Student: The target is a DUF1934 domain-containing protein from Bacillota: MTEERKKVWLSISGTVKNQEEKDTLEFLTEGALYKEANQSCVTYEESEVSGMEGTITTVCVNAQKVSVIRLGTTNSIMEFERGKRNLTWYSTPYGDVTMGILTKDVFVNYNDEKEPTKVSIDYNIEIEGVTNSQNVLNIKITQ

The starting binder is a nanobody, numbered sequentially: QVQLQESGGGLVQPGGSLRLSCAASGTTVSRSDMGWYRQAPGKERELVASINMYFFRFYAESVEGRFTISRDNVKNTLYLQMNSLKPEDTAMYYCRDERSGSWGQGTQVTVSS

Backbone model:
Amino acid sequence: MTEERKKVWLSISGTVKNQEEKDTLEFLTEGALYKEANQSCVTYEESEVSGMEGTITTVCVNAQKVSVIRLGTTNSIMEFERGKRNLTWYSTPYGDVTMGILTKDVFVNYNDEKEPTKVSIDYNIEIEGVTNSQNVLNIKITQ
Amino acid sequence: QVQLQESGGGLVQPGGSLRLSCAASGTTVSRSDMGWYRQAPGKERELVASINMYFFRFYAESVEGRFTISRDNVKNTLYLQMNSLKPEDTAMYYCRDERSGSWGQGTQVTVSS
């Protein structure tokens, strides 16, 4: 049993767009905030609203770096640091392909106890080196 | 629970067009990996087109340039626009939510003179 877990409310907003299309999804869910090694993490269960029911999402932050880990019906690891391009693999019906994640900006607000209160990530997605969506993920964490 | 209902199939002449619809519940189409599959008699079910939450679209080589996958987020509905139809496009067409593995019951498309 982890004794350092705090119940929190999460307001999660995700926008995906390109030149022709845009979709914004926003939802509120309960999660758990805890510390692990050199980072603070918040974890929550996805629902049908996010299209990832059966997935547990963990968002870990350290200074201005963010990791988003999804396990369950959706599996992925995304890492974000301002100005960095990271590669990960992405499963498609045609097999796994290389997905590029270009982090345009990351912003993490901390309270006086060094706990995250807001995570904001602006990033572009590339598949096999070909553009593209512009993406914004905002998470507000309330105790 | 994910439920998918296809519609829009029918009989059409070669060179014609049809638009298939897949009404979804229990999932959010705009945030799911969604696909259209087809199965002709005596053949294996094959992927025709897919779309993910990042608007990436993937098409089978046999339909590229002729078919377009799309969705309506308000109606929570996936579409397949099929143009320049050929007799070899004759099949039962199925909608699939890739993450849950759920299938619809299918809609028949027949391309015949």

Where do they meet?

Tutor: Mostly on the target's strands and adjoining loops. The binder's CDR1 lies near target Asp23 and the loop around Val49, while CDR2 reaches target Val16, Tyr90 and Ile125. Every structure and binding effect here is computed rather than measured.

Student: The first step is S30K. Binder Ser30 hydrogen-bonds to target Asp23. What does lysine do?

Tutor: It is predicted to impair binding, so the starting design remains our baseline. No reliable pose emerges. Lysine's charge complements aspartate, but it may be too long here.

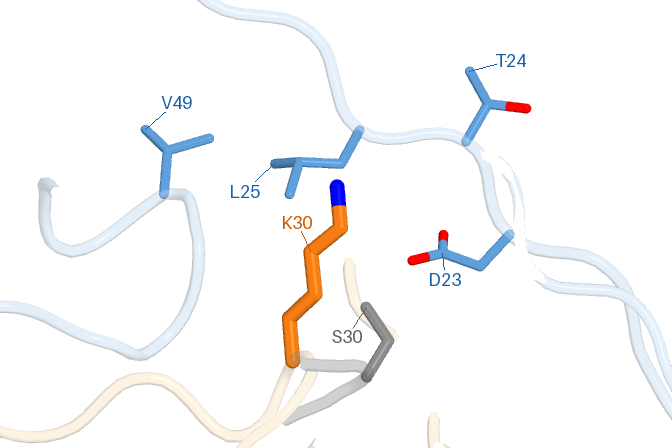
S30K near target Asp23 and Leu25, with the old side chain gray, the new one orange and target residues blue. Dashes in these pictures mark polar contacts in a single prediction; the text goes by what most predictions agree on, which may be fewer bonds.

Student: What about T28V? Binder Thr28 hydrogen-bonds to the backbone of target Glu48 and Val49.

Tutor: Predicted binding is impaired. Valine rests against target Val49, and binder Arg99 loses target Thr74. Valine has threonine's shape without its hydroxyl, which probably helps hold this baseline in place.

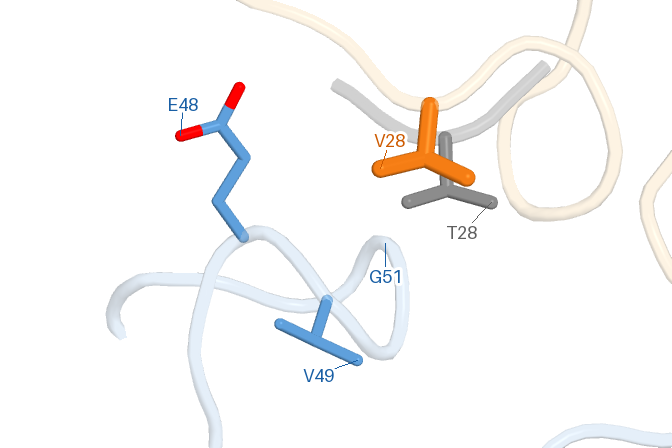
T28V beside target Glu48, Val49 and Gly51.

Student: Next is T27I/S32Y/F56Y. Binder Thr27 grazes target Glu48 and Gly51, binder Ser32 grazes that same glycine, and binder Phe56 lies against target Ile125, Ile127 and Asn132.

Tutor: Together they are predicted to impair binding. Ile27 has no lasting contact, Tyr32 meets target Gly51, and Tyr56 keeps only target Ile127. Binder Thr28 also loses its hydrogen bonds. Those losses may explain it, but no single mutation can be blamed.

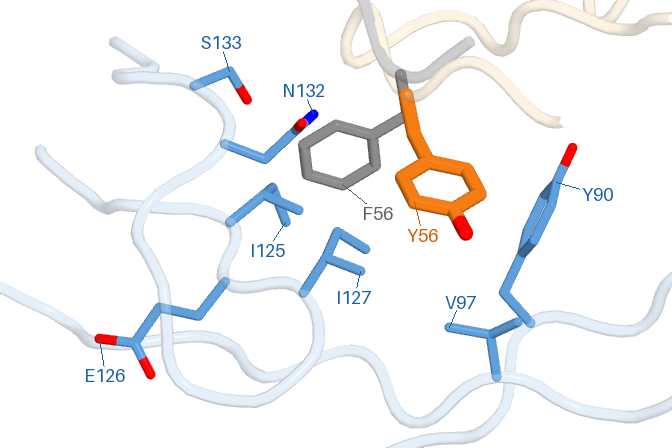
F56Y among target Tyr90, Ile125, Ile127 and Asn132.

Student: And F55N? Binder Phe55, in CDR2, covers target Val16, Lys17, Glu21 and Lys22.

Tutor: That is predicted to impair binding severely, leaving no trustworthy pose. A small polar amide probably cannot replace the ring's nonpolar contact with valine and the carbon stems of the charged residues.

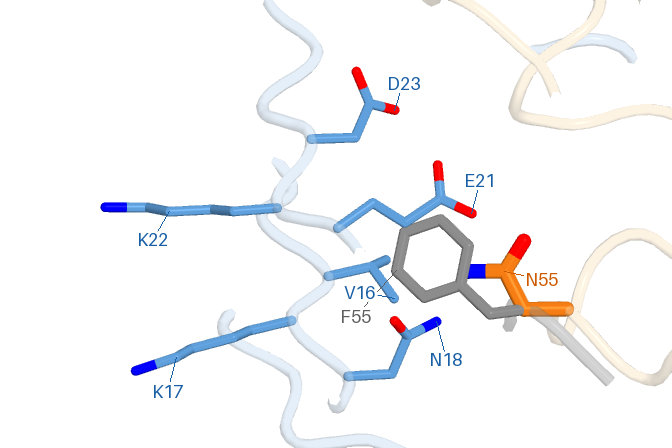
F55N near target Val16, Lys17, Glu21 and Lys22.

Student: Its neighbor Tyr54 nestles against target Met78, Ile125 and Asn135. How does Y54G fare?

Tutor: A large impairment is predicted, and the binder cannot be placed with confidence. Glycine likely leaves a largely hydrophobic space empty and makes CDR2 floppier.

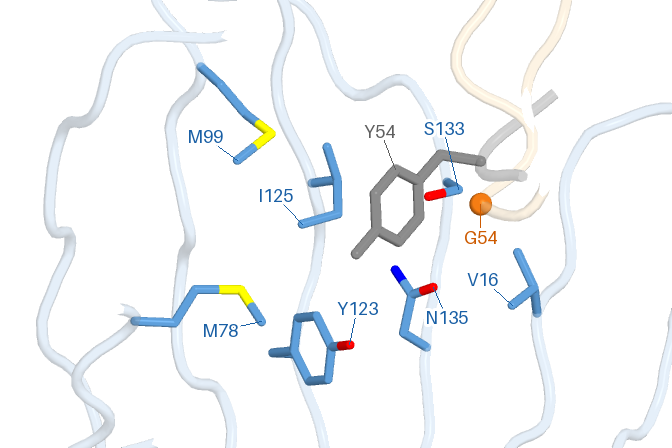
Y54G among target Met78, Ile125 and Asn135.

Student: What of T27L/F55T/E98G? Binder Thr27 skims the target's Glu48 loop, binder Phe55 covers the target's Val16 patch, and Glu98 in CDR3 has no steady partner.

Tutor: Modelled binding is greatly impaired, with no dependable pose. Losing the phenylalanine is a plausible cause, given F55N, though this step doesn't isolate it.

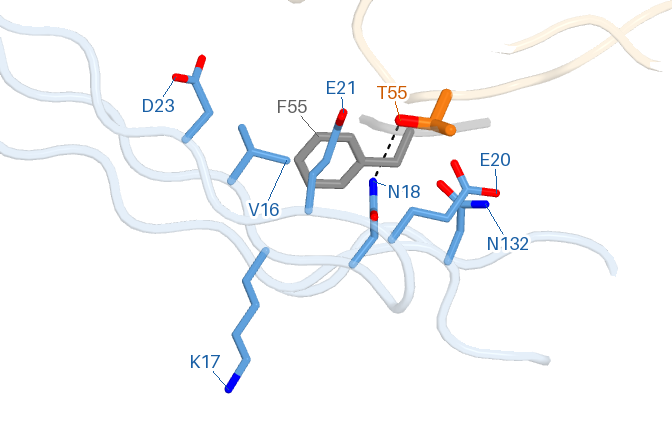
F55T near target Val16, Lys17 and Glu21.

Student: T28I changes the binder threonine that bonds to the backbone of target Glu48 and Val49. What happens?

Tutor: It is predicted to impair binding. The pose is too uncertain to read, but as with valine, this baseline may miss the hydroxyl.

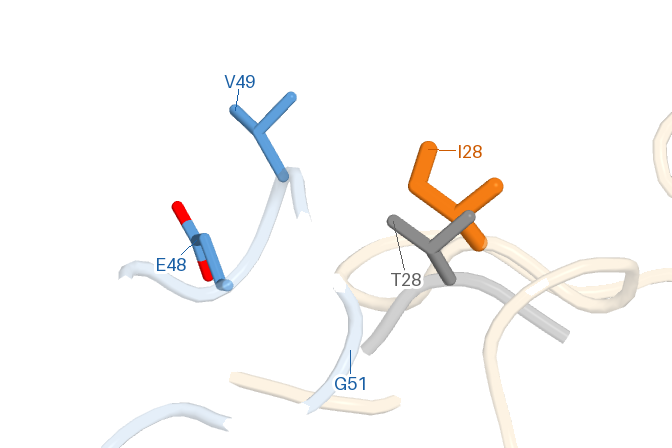
T28I beside target Glu48, Val49 and Gly51.

Student: And T28E, replacing that same hydrogen-bonding threonine with an acid?

Tutor: This too impairs predicted binding and gives no settled pose. Glutamate cannot donate threonine's side-chain hydrogen bond, and target Glu48 may repel it.

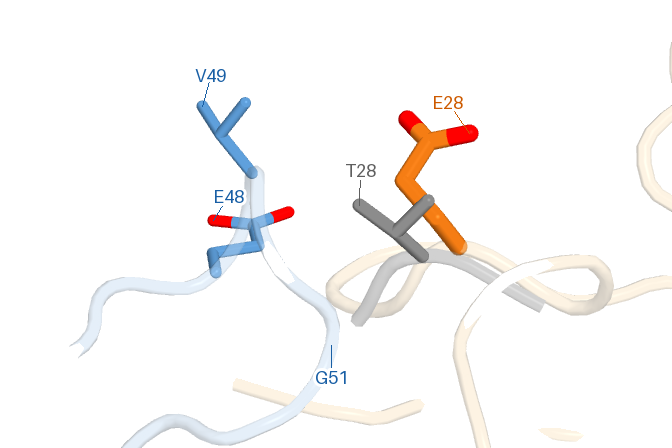
T28E beside target Glu48, Val49 and Gly51.

Student: In CDR3, Arg99 leans on target Thr74 and hydrogen-bonds to it. What does R99N do?

Tutor: It is predicted to improve binding and joins the baseline. Asn99 only brushes target Gly51, Thr73 and Thr74. Binder Phe58 loses target Thr92, and binder Ala60 loses its backbone bond to target Tyr94. The contacts don't explain the gain.

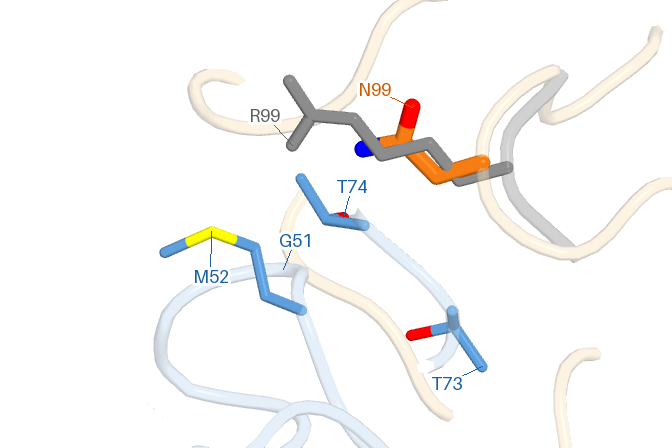
R99N near target Gly51, Thr73 and Thr74.

Student: Then comes R31K/Y54L/F55T. Binder Arg31 forms a salt bridge with target Asp23, bonds to the target backbone at Gly14 and Asp23, and touches target Leu25 and Ser50. Binder Tyr54 now contacts target Val16, Ile125, Asn132 and Asn135, and binder Phe55 covers its usual patch.

Tutor: The combination is predicted to impair binding heavily. No convincing pose results. Giving up arginine's branched hydrogen bonding and both rings probably removes too much, although their shares cannot be separated.

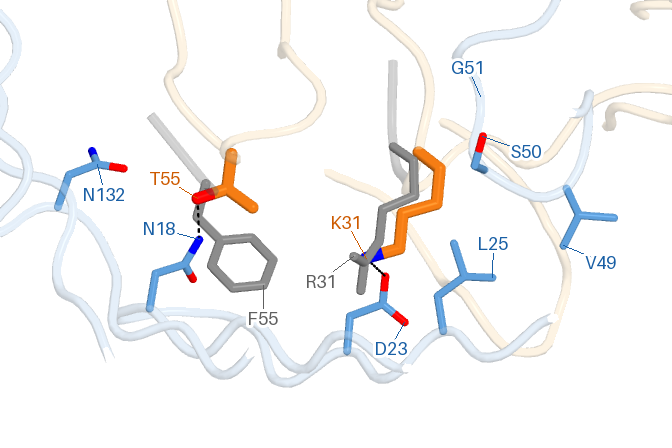
R31K and F55T with target Asn18, Asp23, Leu25 and Asn132.

Student: How about S50T/M53E/F56V, all in CDR2? Binder Ser50 has no stable contact, binder Met53 just reaches target Val16, and binder Phe56 now sits against target Tyr90 and Ile127.

Tutor: Predicted binding improves, and all three are carried forward with R99N. Binder Thr50 and the backbone of binder Ile51 hydrogen-bond to target Tyr90, while binder Asn52 stops doing so. Val56 touches target Tyr90, Met99 and Ile127, and Glu53 only skims target Val16. Binder Tyr37 gains target Pro93, and binder Tyr54 gains target Met99. The smaller valine may let CDR2 settle closer, but the credit belongs to the set.

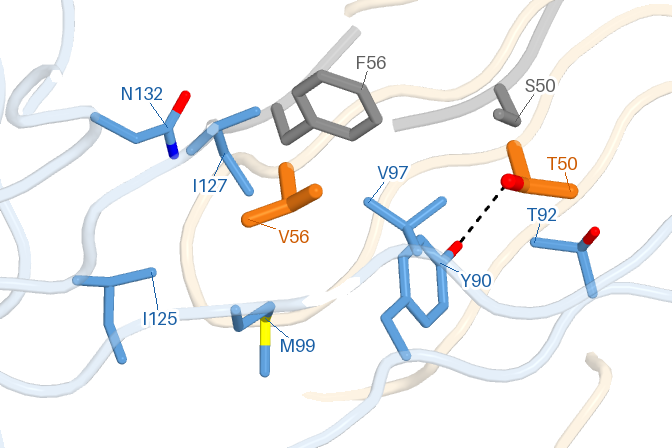
F56V and S50T near target Tyr90, Met99 and Ile127.

Student: What about T27H? Binder Thr27 still makes only glancing contact with target Glu48 and Gly51.

Tutor: Expected binding is essentially unchanged, so the baseline stays. His27 rests on target Glu48, while binder Thr28 swaps hydrogen bonds for packing and binder Ser30 loses its bond to target Asp23. Gains and losses seem to cancel.

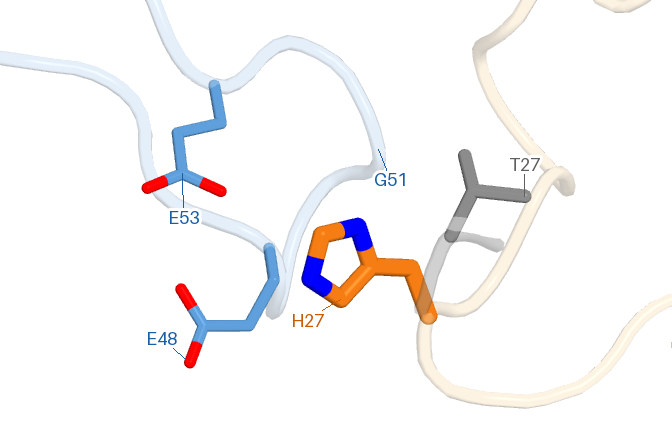
T27H near target Glu48, Gly51 and Glu53.

Student: Binder Val56 fits against target Tyr90, Met99 and Ile127. What follows from V56T?

Tutor: A sharp impairment of predicted binding. Thr56 keeps target Ile127 and hydrogen-bonds to target Asn132, but loses the others. Binder Asp33 and Thr50 also lose contacts with target Tyr90, as does binder Tyr37 with target Pro93. Since the shape is similar, a hydroxyl in a hydrophobic patch is the likely trouble.

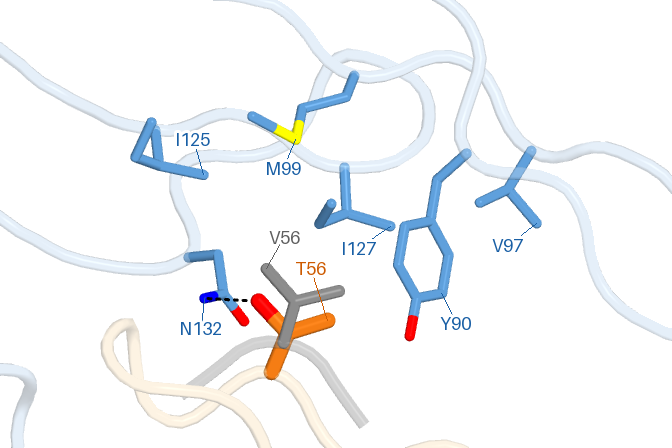
V56T among target Tyr90, Met99, Ile127 and Asn132.

Student: How does F55Y fare? Binder Phe55 now spans target Val16, Lys17, Asn18, Glu21 and Lys22.

Tutor: Predicted binding is about level, and the baseline keeps phenylalanine. Tyr55 retains target Val16 and Glu21. Binder Arg31 gains contact with target Ser50, while binder Asp33 loses a hydrogen bond to target Tyr90. The ring probably preserves the nonpolar contact that matters, with no net benefit from its hydroxyl.

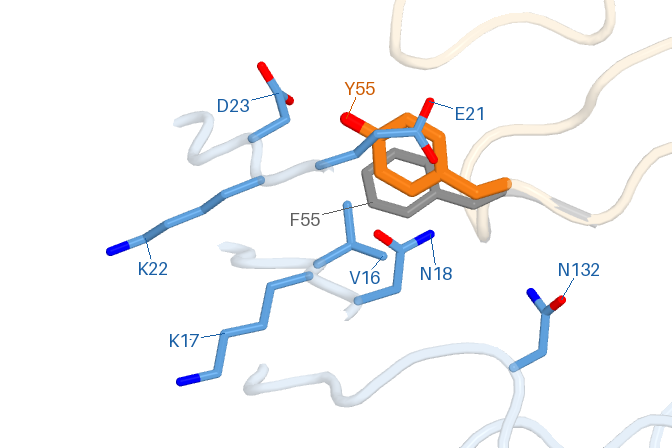
F55Y near target Val16, Lys17, Glu21 and Lys22.

Student: And V56I, adding a carbon where binder Val56 meets target Tyr90, Met99 and Ile127?

Tutor: It is predicted to impair binding, though less than threonine. Ile56 keeps target Tyr90 and Ile127 but not Met99, and binder Asp33, Tyr37 and Thr50 lose the same contacts as with V56T. The extra bulk may lift that face of the binder.

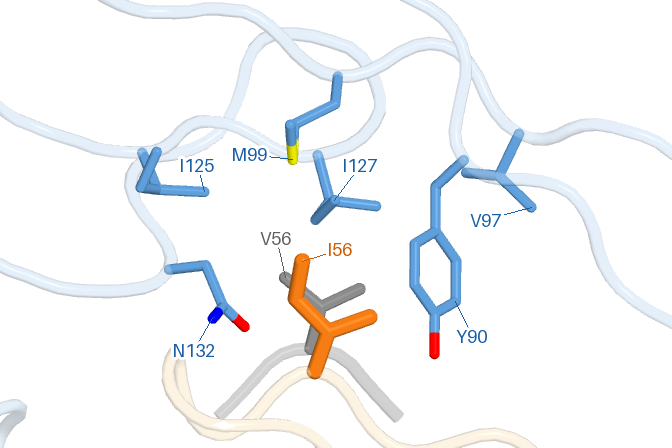
V56I among target Tyr90, Met99 and Ile127.

Student: What does T28I do on the current baseline? Binder Thr28 still hydrogen-bonds to the backbone of target Glu48 and Val49.

Tutor: This time it is predicted to improve binding, and it is kept. Ile28 lies against target Gly51. Binder Arg31 gives up its bonds to the target backbone at Gly14 and Asp23, gaining a salt bridge with target Glu46 and a bond to the backbone of target Ser50. Binder Ser30 now rests on target Asp23 instead of hydrogen-bonding to it. The intervening CDR2 and CDR3 mutations may let CDR1 settle differently, so a mutation's effect can depend on its background.

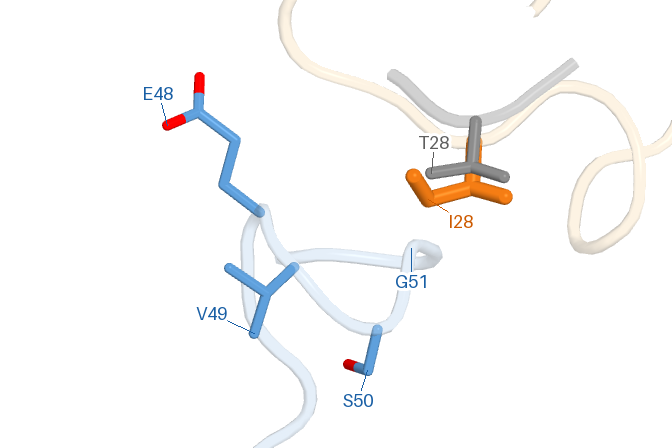
T28I beside target Glu48, Val49, Ser50 and Gly51.

Student: What about F55L? Binder Phe55 now touches target Val16, Glu21, Lys22 and Asp23, and its backbone bonds to target Asn132.

Tutor: Modelled binding hardly moves, so the baseline stands. Leu55 covers target Val16, Lys17, Asn18 and Glu21 and keeps the backbone bond. This suggests that nonpolar bulk matters here more than aromaticity.

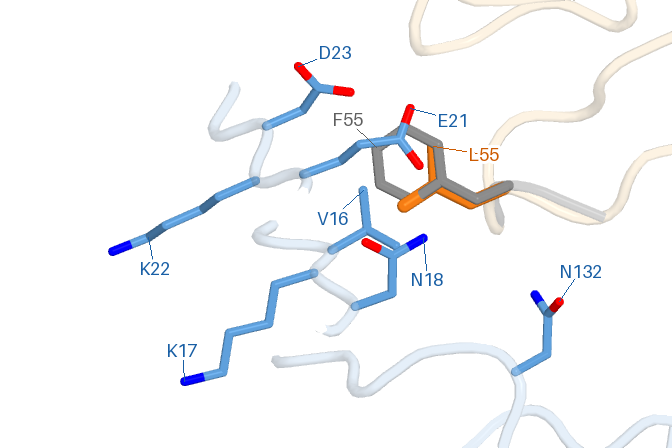
F55L near target Val16, Lys17, Asn18, Glu21 and Asn132.

Student: Which design comes out best overall?

Tutor: The one carrying T28I/S50T/M53E/F56V/R99N. It is predicted to bind far better than the start, with a confidently modelled interface: QVQLQESGGGLVQPGGSLRLSCAASGTIVSRSDMGWYRQAPGKERELVATINEYFVRFYAESVEGRFTISRDNVKNTLYLQMNSLKPEDTAMYYCRDENSGSWGQGTQVTVSS

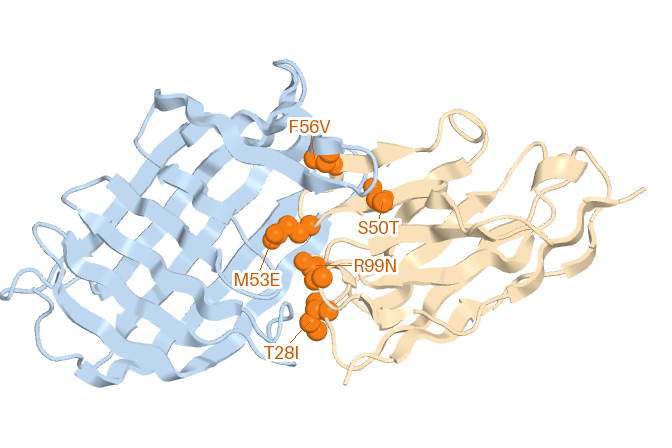
The final complex, with the target pale blue, the binder pale orange and the side chains that differ from the start as orange spheres.

Student: So what does this target want from a binder?

Tutor: The predictions favor a hydrophobic core in CDR2. Binder position 54 suits a large side chain, with tyrosine reaching target Met78, Met99, Tyr123 and Ile125. Position 55 needs nonpolar bulk over target Val16 and Glu21, where phenylalanine, tyrosine and leucine do about equally well. Position 56 prefers compact valine against target Tyr90 and Ile127.

Polar contacts surround that core in the best model. Binder Thr50 hydrogen-bonds to target Tyr90, and binder Arg31, Glu53, Arg57 and Arg71 form salt bridges with target Glu46, Arg70, Glu21 and Asp23, respectively, though none is tested alone. Asparagine is favored over arginine at binder position 99, and isoleucine at 28 only in the later background.

The predictions argue most strongly against glycine at binder position 54 and small polar residues at 55 or 56. They also disfavor extra bulk at 56 and, at least in the starting design, lysine at 30 and valine or glutamate at 28.